# Exploring a minibinder interface on a DUF5063 protein

The surface this minibinder covered was a patchwork of helices and loops, with aspartates and glutamates lying beside leucines, phenylalanines and histidines. It belongs to a DUF5063 domain-containing protein from Gammaproteobacteria. All structures and binding effects described here were computed, not measured.

Target sequence: MDNDYTKLVGVVGAFCRTVDHMEDYQRLPWLQTIGAQLEEIDAEMSRLRLELACQFFILPDLDFRFAMFCRLKDFLGDWDGYPLPGDDAADPDDHSGSLADDLTDIYFELDRGLVLYRDDPADPLPAVQLWHTGYVLHWREHLHDARCHLKALLPRFA

Starting binder sequence: MFKINKRRVKRTMKIILAMDPSLSVEEVLEIASIFLGRPLPPEFREAVKRLKEEGPDDWELAQ

Folding the sequences together gives this model.
């Protein structure tokens, strides 16, 4: 294998474990940990140079996704919502984001790749390609918006 | 209830169509709903129709 993905798989695993165990943390230390992990994930993902792969594009699991969103929203409470640029100035919902929504989308995509990885650890490329495709097509924007919210939120409580 | 950023959804739908322009409106909505982790409001049906009529303005095939 020409590329070493051990660091990427490691940080993805750490992030998913941090989300899975959110109730074991106080919110502020958890958010600080998540912020550092999202920064490292963005750095690793932005270095990838892979072709997009549509065959990994569709994984229907809306019930699991909704359950995770509800857990995150309950945990985050009043720290969940933030203003967001939108296209429709007349629609207030087009101008609001949700950290629970951002983290749910990122978690779900990363966890799906971990499932692929654990199924064949000798060949990590399908998992990495799934992550890269989703990052470019969808969850990079969620990640950047979540990081922006955390940078605005965390100084208010320091 | 569930808040949706229309800019993100439109970008996702454009990229889905760039990957496979032959997808039906319903198939684009289903795929986008899966990626976004939520059902889409009915107005996005018309948004997909317009995107298919206009063609892929900003998409490029994977290289």
């Amino acid at each position: 294998m020409d590329n070493d993905y051990t660091k990427l798989v490691g940080v993805v695993g750490a992030f998913c474990r941090t989300v899975d165990h959110m109730e074991d943390y106080q919110r502020l230390p958890w958010l600080q940990t998540i912020g550092a992990q999202l920064e490292e994930i963005d750095a690793e993902m932005s270095r990838l140079r892979l072709e997009l792969a549509c065959q990994f594009f569709i994984l229907p699991d809306l019930d699991f996704r909704f359950a995770m969103f509800c857990r995150l929203k309950d945990f985050l409470g009043d720290w969940d919502g933030y203003p967001l640029p939108g296209d429709d100035a007349a629609d207030p919902d087009d101008h609001s984001g949700s950290l629970a929504d951002d983290l749910t989308d990122i978690y779900f995509e990363l966890d799906r790749g971990l499932v692929l990885y654990r199924d064949d650890p000798a060949d990590p490329l399908p998992a990495v390609q799934l992550w890269h495709t989703g990052y470019v097509l969808h969850w990079r924007e969620h990640l950047h918006d979540a990081r922006c919210h955390l940078k605005a939120l965390l100084p208010r409580f320091a | 209830m569930f808040k949706i950023n229309k800019r993100r959804v439109k970008r996702t739908m454009k990229i889905i169509l760039a990957m496979d322009p032959s997808l039906s409106v319903e198939e684009v909505l289903e795929i986008a709903s899966i990626f976004l982790g939520r059902p889409l409001p009915p107005e996005f049906r018309e948004a997909v129709k317009r995107l298919k009529e206009e063609g892929p303005d900003d998409w490029e095939l994977a290289q």

The 63-residue starting binder could not be placed reliably on the target. Each candidate was made from, and compared with, the best design so far, called the parent.

## Phe2 to Met and Ile34 to Leu

The changes fell at Phe2 in the binder's opening loop and Ile34 in its second helix, neither with dependable contacts. The candidate was predicted to bind about as tightly as the parent. Its placement remained uncertain, and neither change was kept.

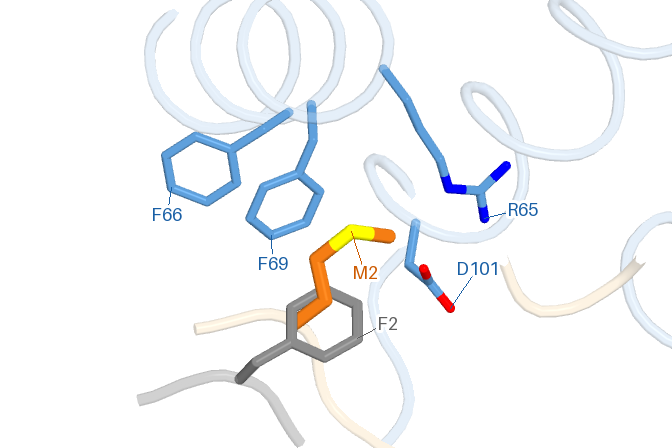
Phe2 to Met, with the old side chain gray, the new one orange, and target Arg65, Phe66, Phe69 and Asp101 blue. Only one of the repeated predictions is pictured each time, with dashes for its possible hydrogen bonds; a bond that most other predictions lack is treated as absent in the text.

## Arg8 to Tyr and Ile15 to Arg

Both positions lay in the binder's first helix, without established partners. Predicted affinity showed a large improvement, and this candidate became the parent.

A credible pose emerged. Tyr8 rested against target Glu141 and His142 and hydrogen-bonded to Asp145. Arg15 formed a salt bridge with target Glu141, lay against Leu137 and hydrogen-bonded to its backbone. Both side chains plausibly suited this acidic patch by donating hydrogen bonds, though their contributions were not separated.

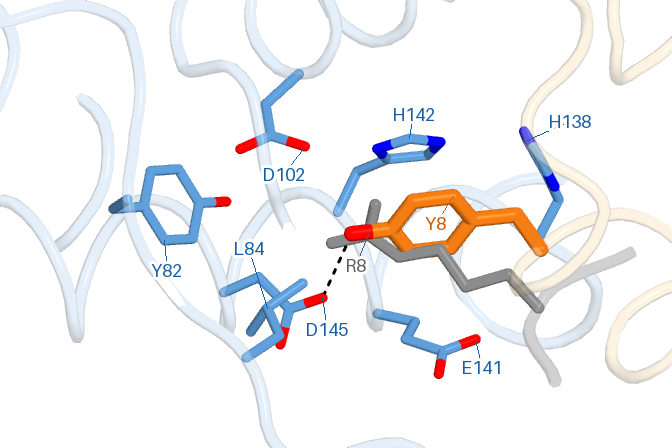
Arg8 to Tyr, with target Leu84, Glu141, His142 and Asp145.

## Ile34 to Ala and Phe35 to Ala

In the second helix, Ile34 only grazed the target, while Phe35 lay against target Glu109, Gly134, Leu137 and His138. Next to the parent, the double alanine variant bound about equally well in the prediction and was set aside.

Ala35 kept only faint contact, and the Ala34 backbone hydrogen-bonded to target Arg112. The aromatic ring appeared dispensable.

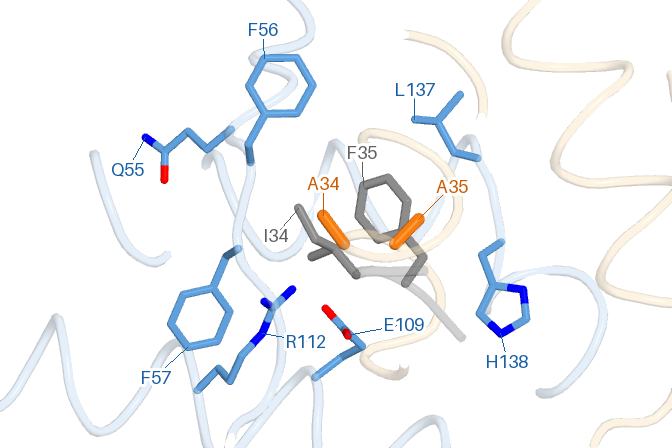
Ile34 to Ala and Phe35 to Ala, with target Phe57, Glu109, Arg112 and His138.

## Arg7 to Gln and Phe35 to Ala

The same trimming of Phe35 accompanied a change at first-helix Arg7, which touched target Leu84, Pro85 and Asp94 and paired with Asp145. Computed affinity stood roughly level with that of the parent, which stayed.

Gln7 hydrogen-bonded to target Asp87 and Asp94, and binder Lys6 paired with target Asp91, perhaps offsetting the lost salt bridge.

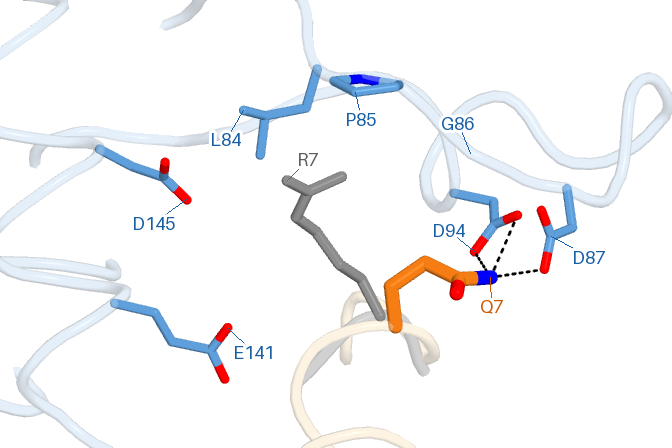
Arg7 to Gln, with target Leu84, Asp87, Asp94 and Asp145.

## Arg15 to Tyr and Ile31 to Leu

Arg15 had engaged target Leu137 and Glu141, while second-helix Ile31 touched target Cys54. Under these changes, predicted affinity went down sharply.

The binder no longer had a reliable placement. Tyrosine cannot replace arginine's salt bridge, a likely cause, although Leu31 may have contributed.

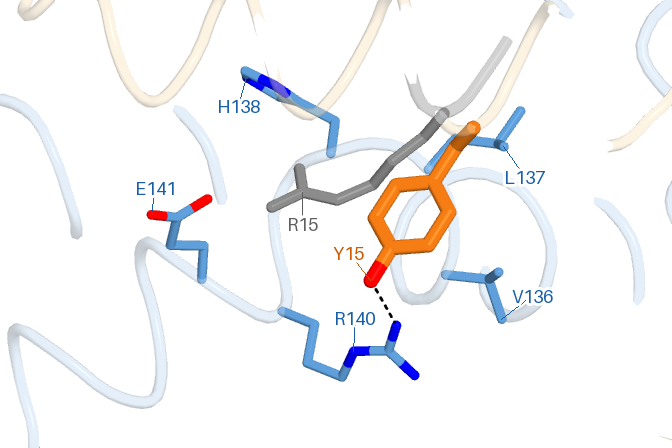
Arg15 to Tyr, with target Leu137, His138 and Glu141.

## Arg15 to Tyr and Leu36 to Lys

Here the same Arg15 change was paired with one at second-helix Leu36, which touched target His138 and made a backbone hydrogen bond to target Arg65. The result was a far looser predicted binder than the parent.

Again the pose became uncertain. The shared change cast suspicion on losing Arg15, without isolating it.

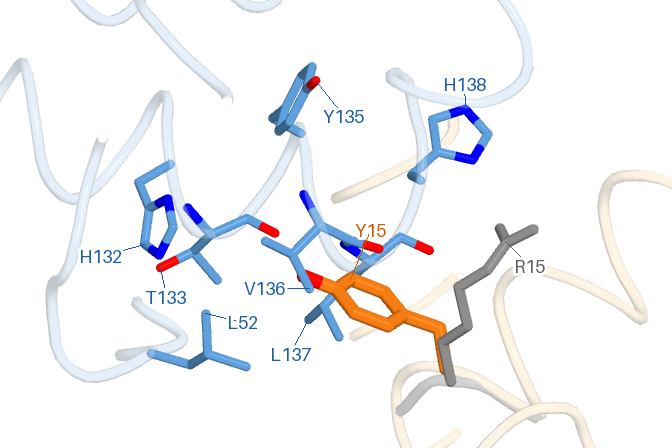
Arg15 to Tyr, with the variant laid onto the earlier design's pose beside target Leu52, Val136, Leu137 and His138.

## Arg7 to Phe and Arg11 to Leu

These first-helix arginines formed salt bridges, Arg7 with target Asp145 and Arg11 with target Asp87 and Glu141. The affinity prediction was a decline from the parent.

Phe7 offered a backbone hydrogen bond to target Asp94, and Leu11 leaned on target Glu141. Hydrophobic side chains probably made poor substitutes for positive charges among so many carboxylates.

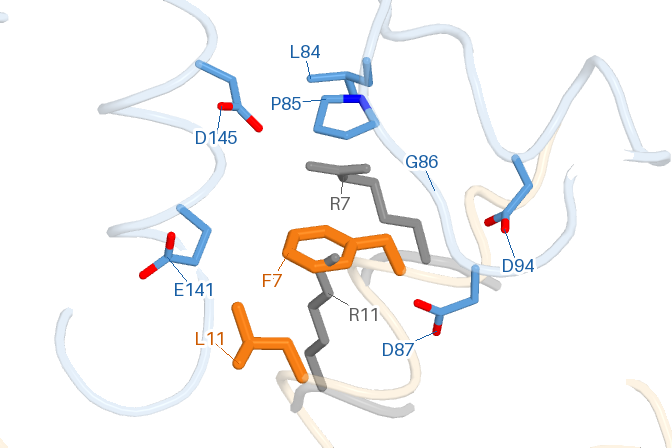
Arg7 to Phe and Arg11 to Leu, with target Asp87, Asp94, Glu141 and Asp145.

## Thr12 to Asp and Phe35 to Val

First-helix Thr12 nestled against target His138 and hydrogen-bonded to it, and Phe35 touched the same histidine. Compared with the parent, this variant was expected to bind far worse.

No trustworthy pose remained. Since alanine had been tolerated at position 35, the likelier culprit was Asp12, bringing negative charge toward an acidic surface.

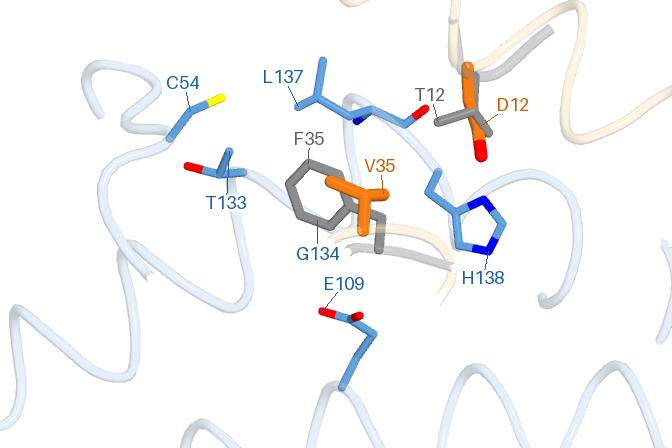
Thr12 to Asp and Phe35 to Val, with target Glu109, Leu137 and His138.

## Thr12 to Gln

This change alone lengthened the polar side chain facing target His138. Modelled affinity afterward stood below the parent's.

Gln12 preserved both the hydrogen bond and the packing, but binder Leu36 lost its contacts with target Arg65 and His138. The extra length may have disturbed the neighboring fit.

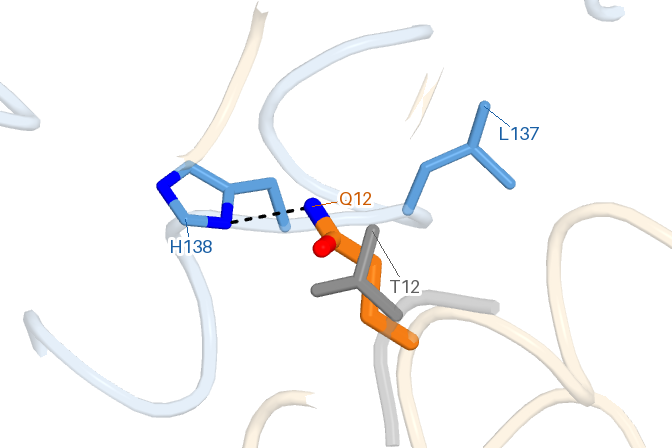
Thr12 to Gln, with target Leu137 and His138.

## Arg11 to His and Gly37 to Glu

Arg11 had bridged target Asp87 and Glu141, while Gly37, in a binder loop, brushed target Pro60, Leu62 and Arg65. With these changes, computed affinity went down.

Glu37 gained salt bridges to target Arg65 and Arg112 but approached the like-charged Glu109. His11 touched target Glu141 without arginine's salt bridges. That loss, the repulsion, or both could have outweighed the gains.

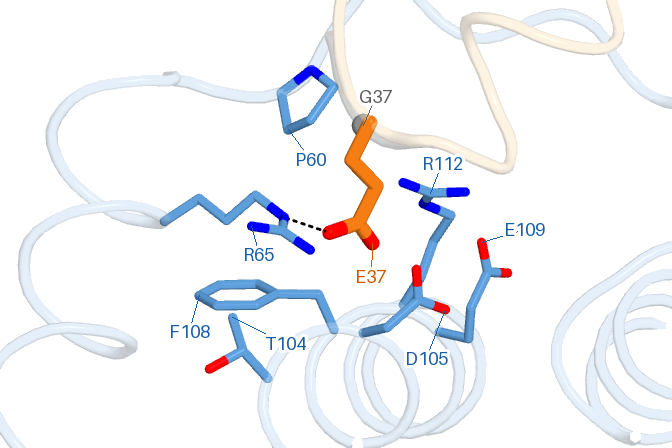
Gly37 to Glu, with target Pro60, Arg65, Glu109 and Arg112.

## Leu36 to Val

This candidate shortened Leu36, whose side chain met target His138 and whose backbone bonded to target Arg65. It was a tighter predicted binder than the parent and replaced it.

Val36 kept the backbone bond but gave up the histidine contact. Elsewhere, binder Lys6 paired with target Asp91, and the backbones of binder Lys6 and Arg7 bonded to target Asp94. A side chain branching near the backbone may have let the binder settle differently.

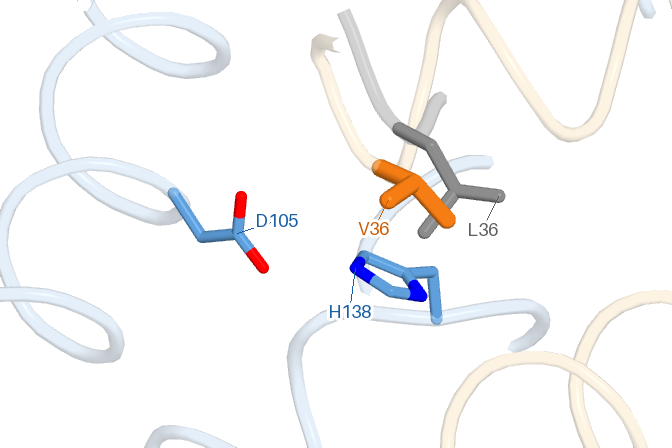
Leu36 to Val, with target Asp105 and His138.

## Lys3 to Gly and Val36 to Ile

Lys3, in the opening loop, formed a salt bridge with target Asp93, while Val36 held its backbone bond to target Arg65. Predicted affinity showed no real departure from the parent, which was retained.

Gly3 lost the salt bridge, and Ile36 kept the backbone bond while reaching target His138. Isoleucine branches like valine, which may explain the tolerance.

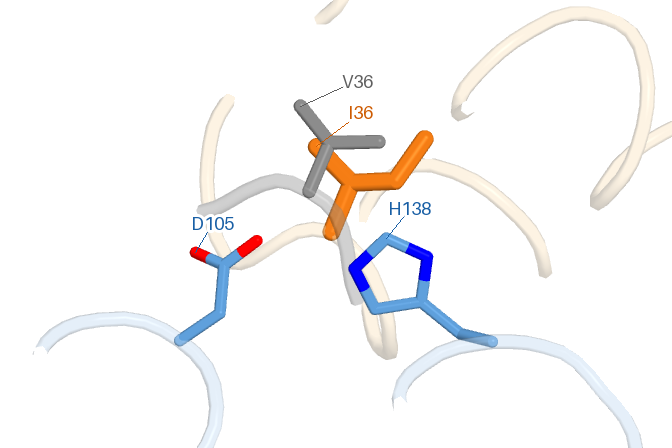
Val36 to Ile, with target Asp105 and His138.

## Ile34 to Lys and Phe35 to Leu

In this parent, Ile34 rested on target Phe57 and Leu59, and Phe35 on target Glu109, Gly134, Leu137 and His138. Beside the parent, the variant was modelled to bind better, and both changes were carried forward.

Lys34 lay against target Phe57 and Ile58, while Leu35 spanned target Phe57, Leu137 and His138. Leucine and lysine's hydrocarbon stem possibly fitted this hydrophobic patch better. Binder Arg7 and Arg11 also gained salt bridges, and neither change could be credited alone.

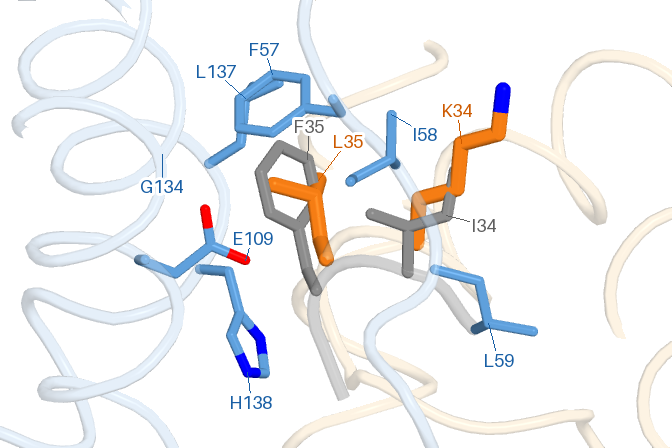
Ile34 to Lys and Phe35 to Leu, with target Phe57, Ile58, Leu137 and His138.

## Thr12 to Phe

Thr12 now hydrogen-bonded to both target His138 and the backbone of target Leu137. With phenylalanine there, predicted affinity stood far below the parent's.

Phe12 still touched the histidine but made neither bond. Added bulk and the missing hydroxyl were the likely reasons.

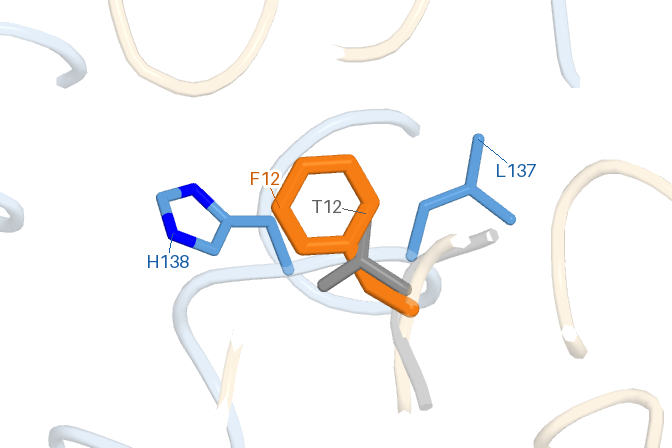
Thr12 to Phe, with target Leu137 and His138.

## Lys3 to Ala

Lys3 lay against target Asp93 in this parent. When it became alanine, computed affinity held about steady, and the parent stayed.

Ala3 scarcely reached the aspartate, suggesting, as glycine had, that this loop contact mattered little.

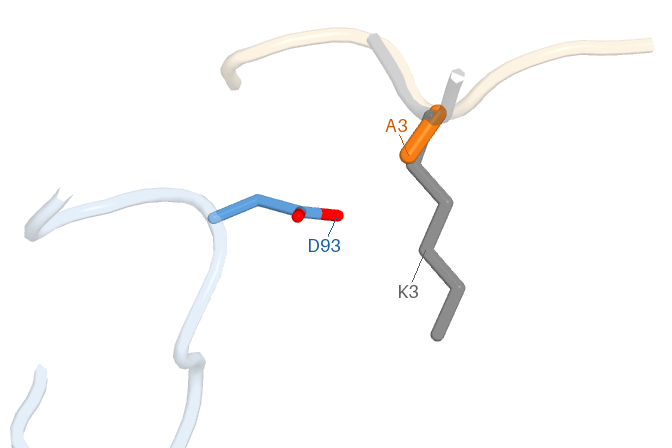
Lys3 to Ala, with target Asp93.

## Phe2 to Leu and Thr12 to Ile

Phe2 touched target Phe69, and Thr12 bonded to target Leu137 and His138. Changing both produced a far looser predicted binder than the parent.

Leu2 met target Phe66 instead, while Ile12 touched target His138 without hydrogen bonding. Isoleucine shares threonine's branching but lacks its hydroxyl, again pointing to that group, though Leu2 could share the blame.

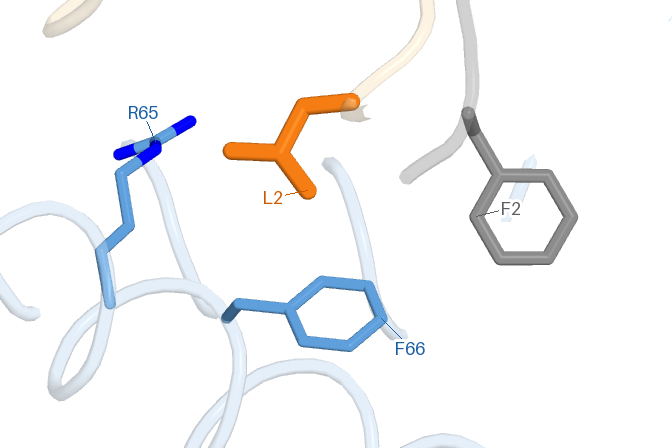
Phe2 to Leu, with the old binder laid onto the new pose beside target Arg65 and Phe66.

## What this target wants from a binder

The best design carried Tyr8, Arg15, Lys34, Leu35 and Val36. It had a confidently modelled interface and was predicted to bind far better than the start.

Best design: MFKINKRYVKRTMKRILAMDPSLSVEEVLEIASKLVGRPLPPEFREAVKRLKEEGPDDWELAQ

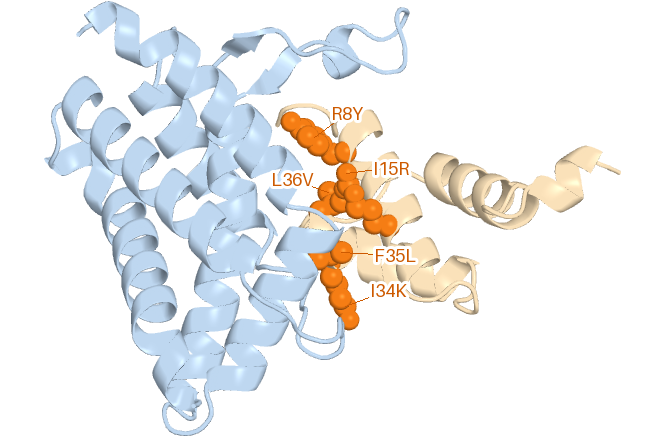
The whole final complex, with the target pale blue, the binder pale orange and side chains differing from the start as orange spheres.

The predictions favored a first helix presenting positive charges and hydrogen-bond donors: arginines at binder positions 7, 11 and 15 and tyrosine at 8, facing target Asp87, Glu141 and Asp145. Support for these came from paired changes, and position 7 also tolerated glutamine. The clearest preference was for small, neutral, hydroxyl-bearing threonine at 12, beside target Leu137 and His138.

On the second helix, they favored Lys34 with Leu35 against the patch around target Phe57, and valine, or perhaps isoleucine, at 36. Binder position 3 was forgiving. The changes to avoid, by these predictions, were larger, hydrophobic or acidic replacements at 12, and combinations that removed the positive charge at 11 or 15.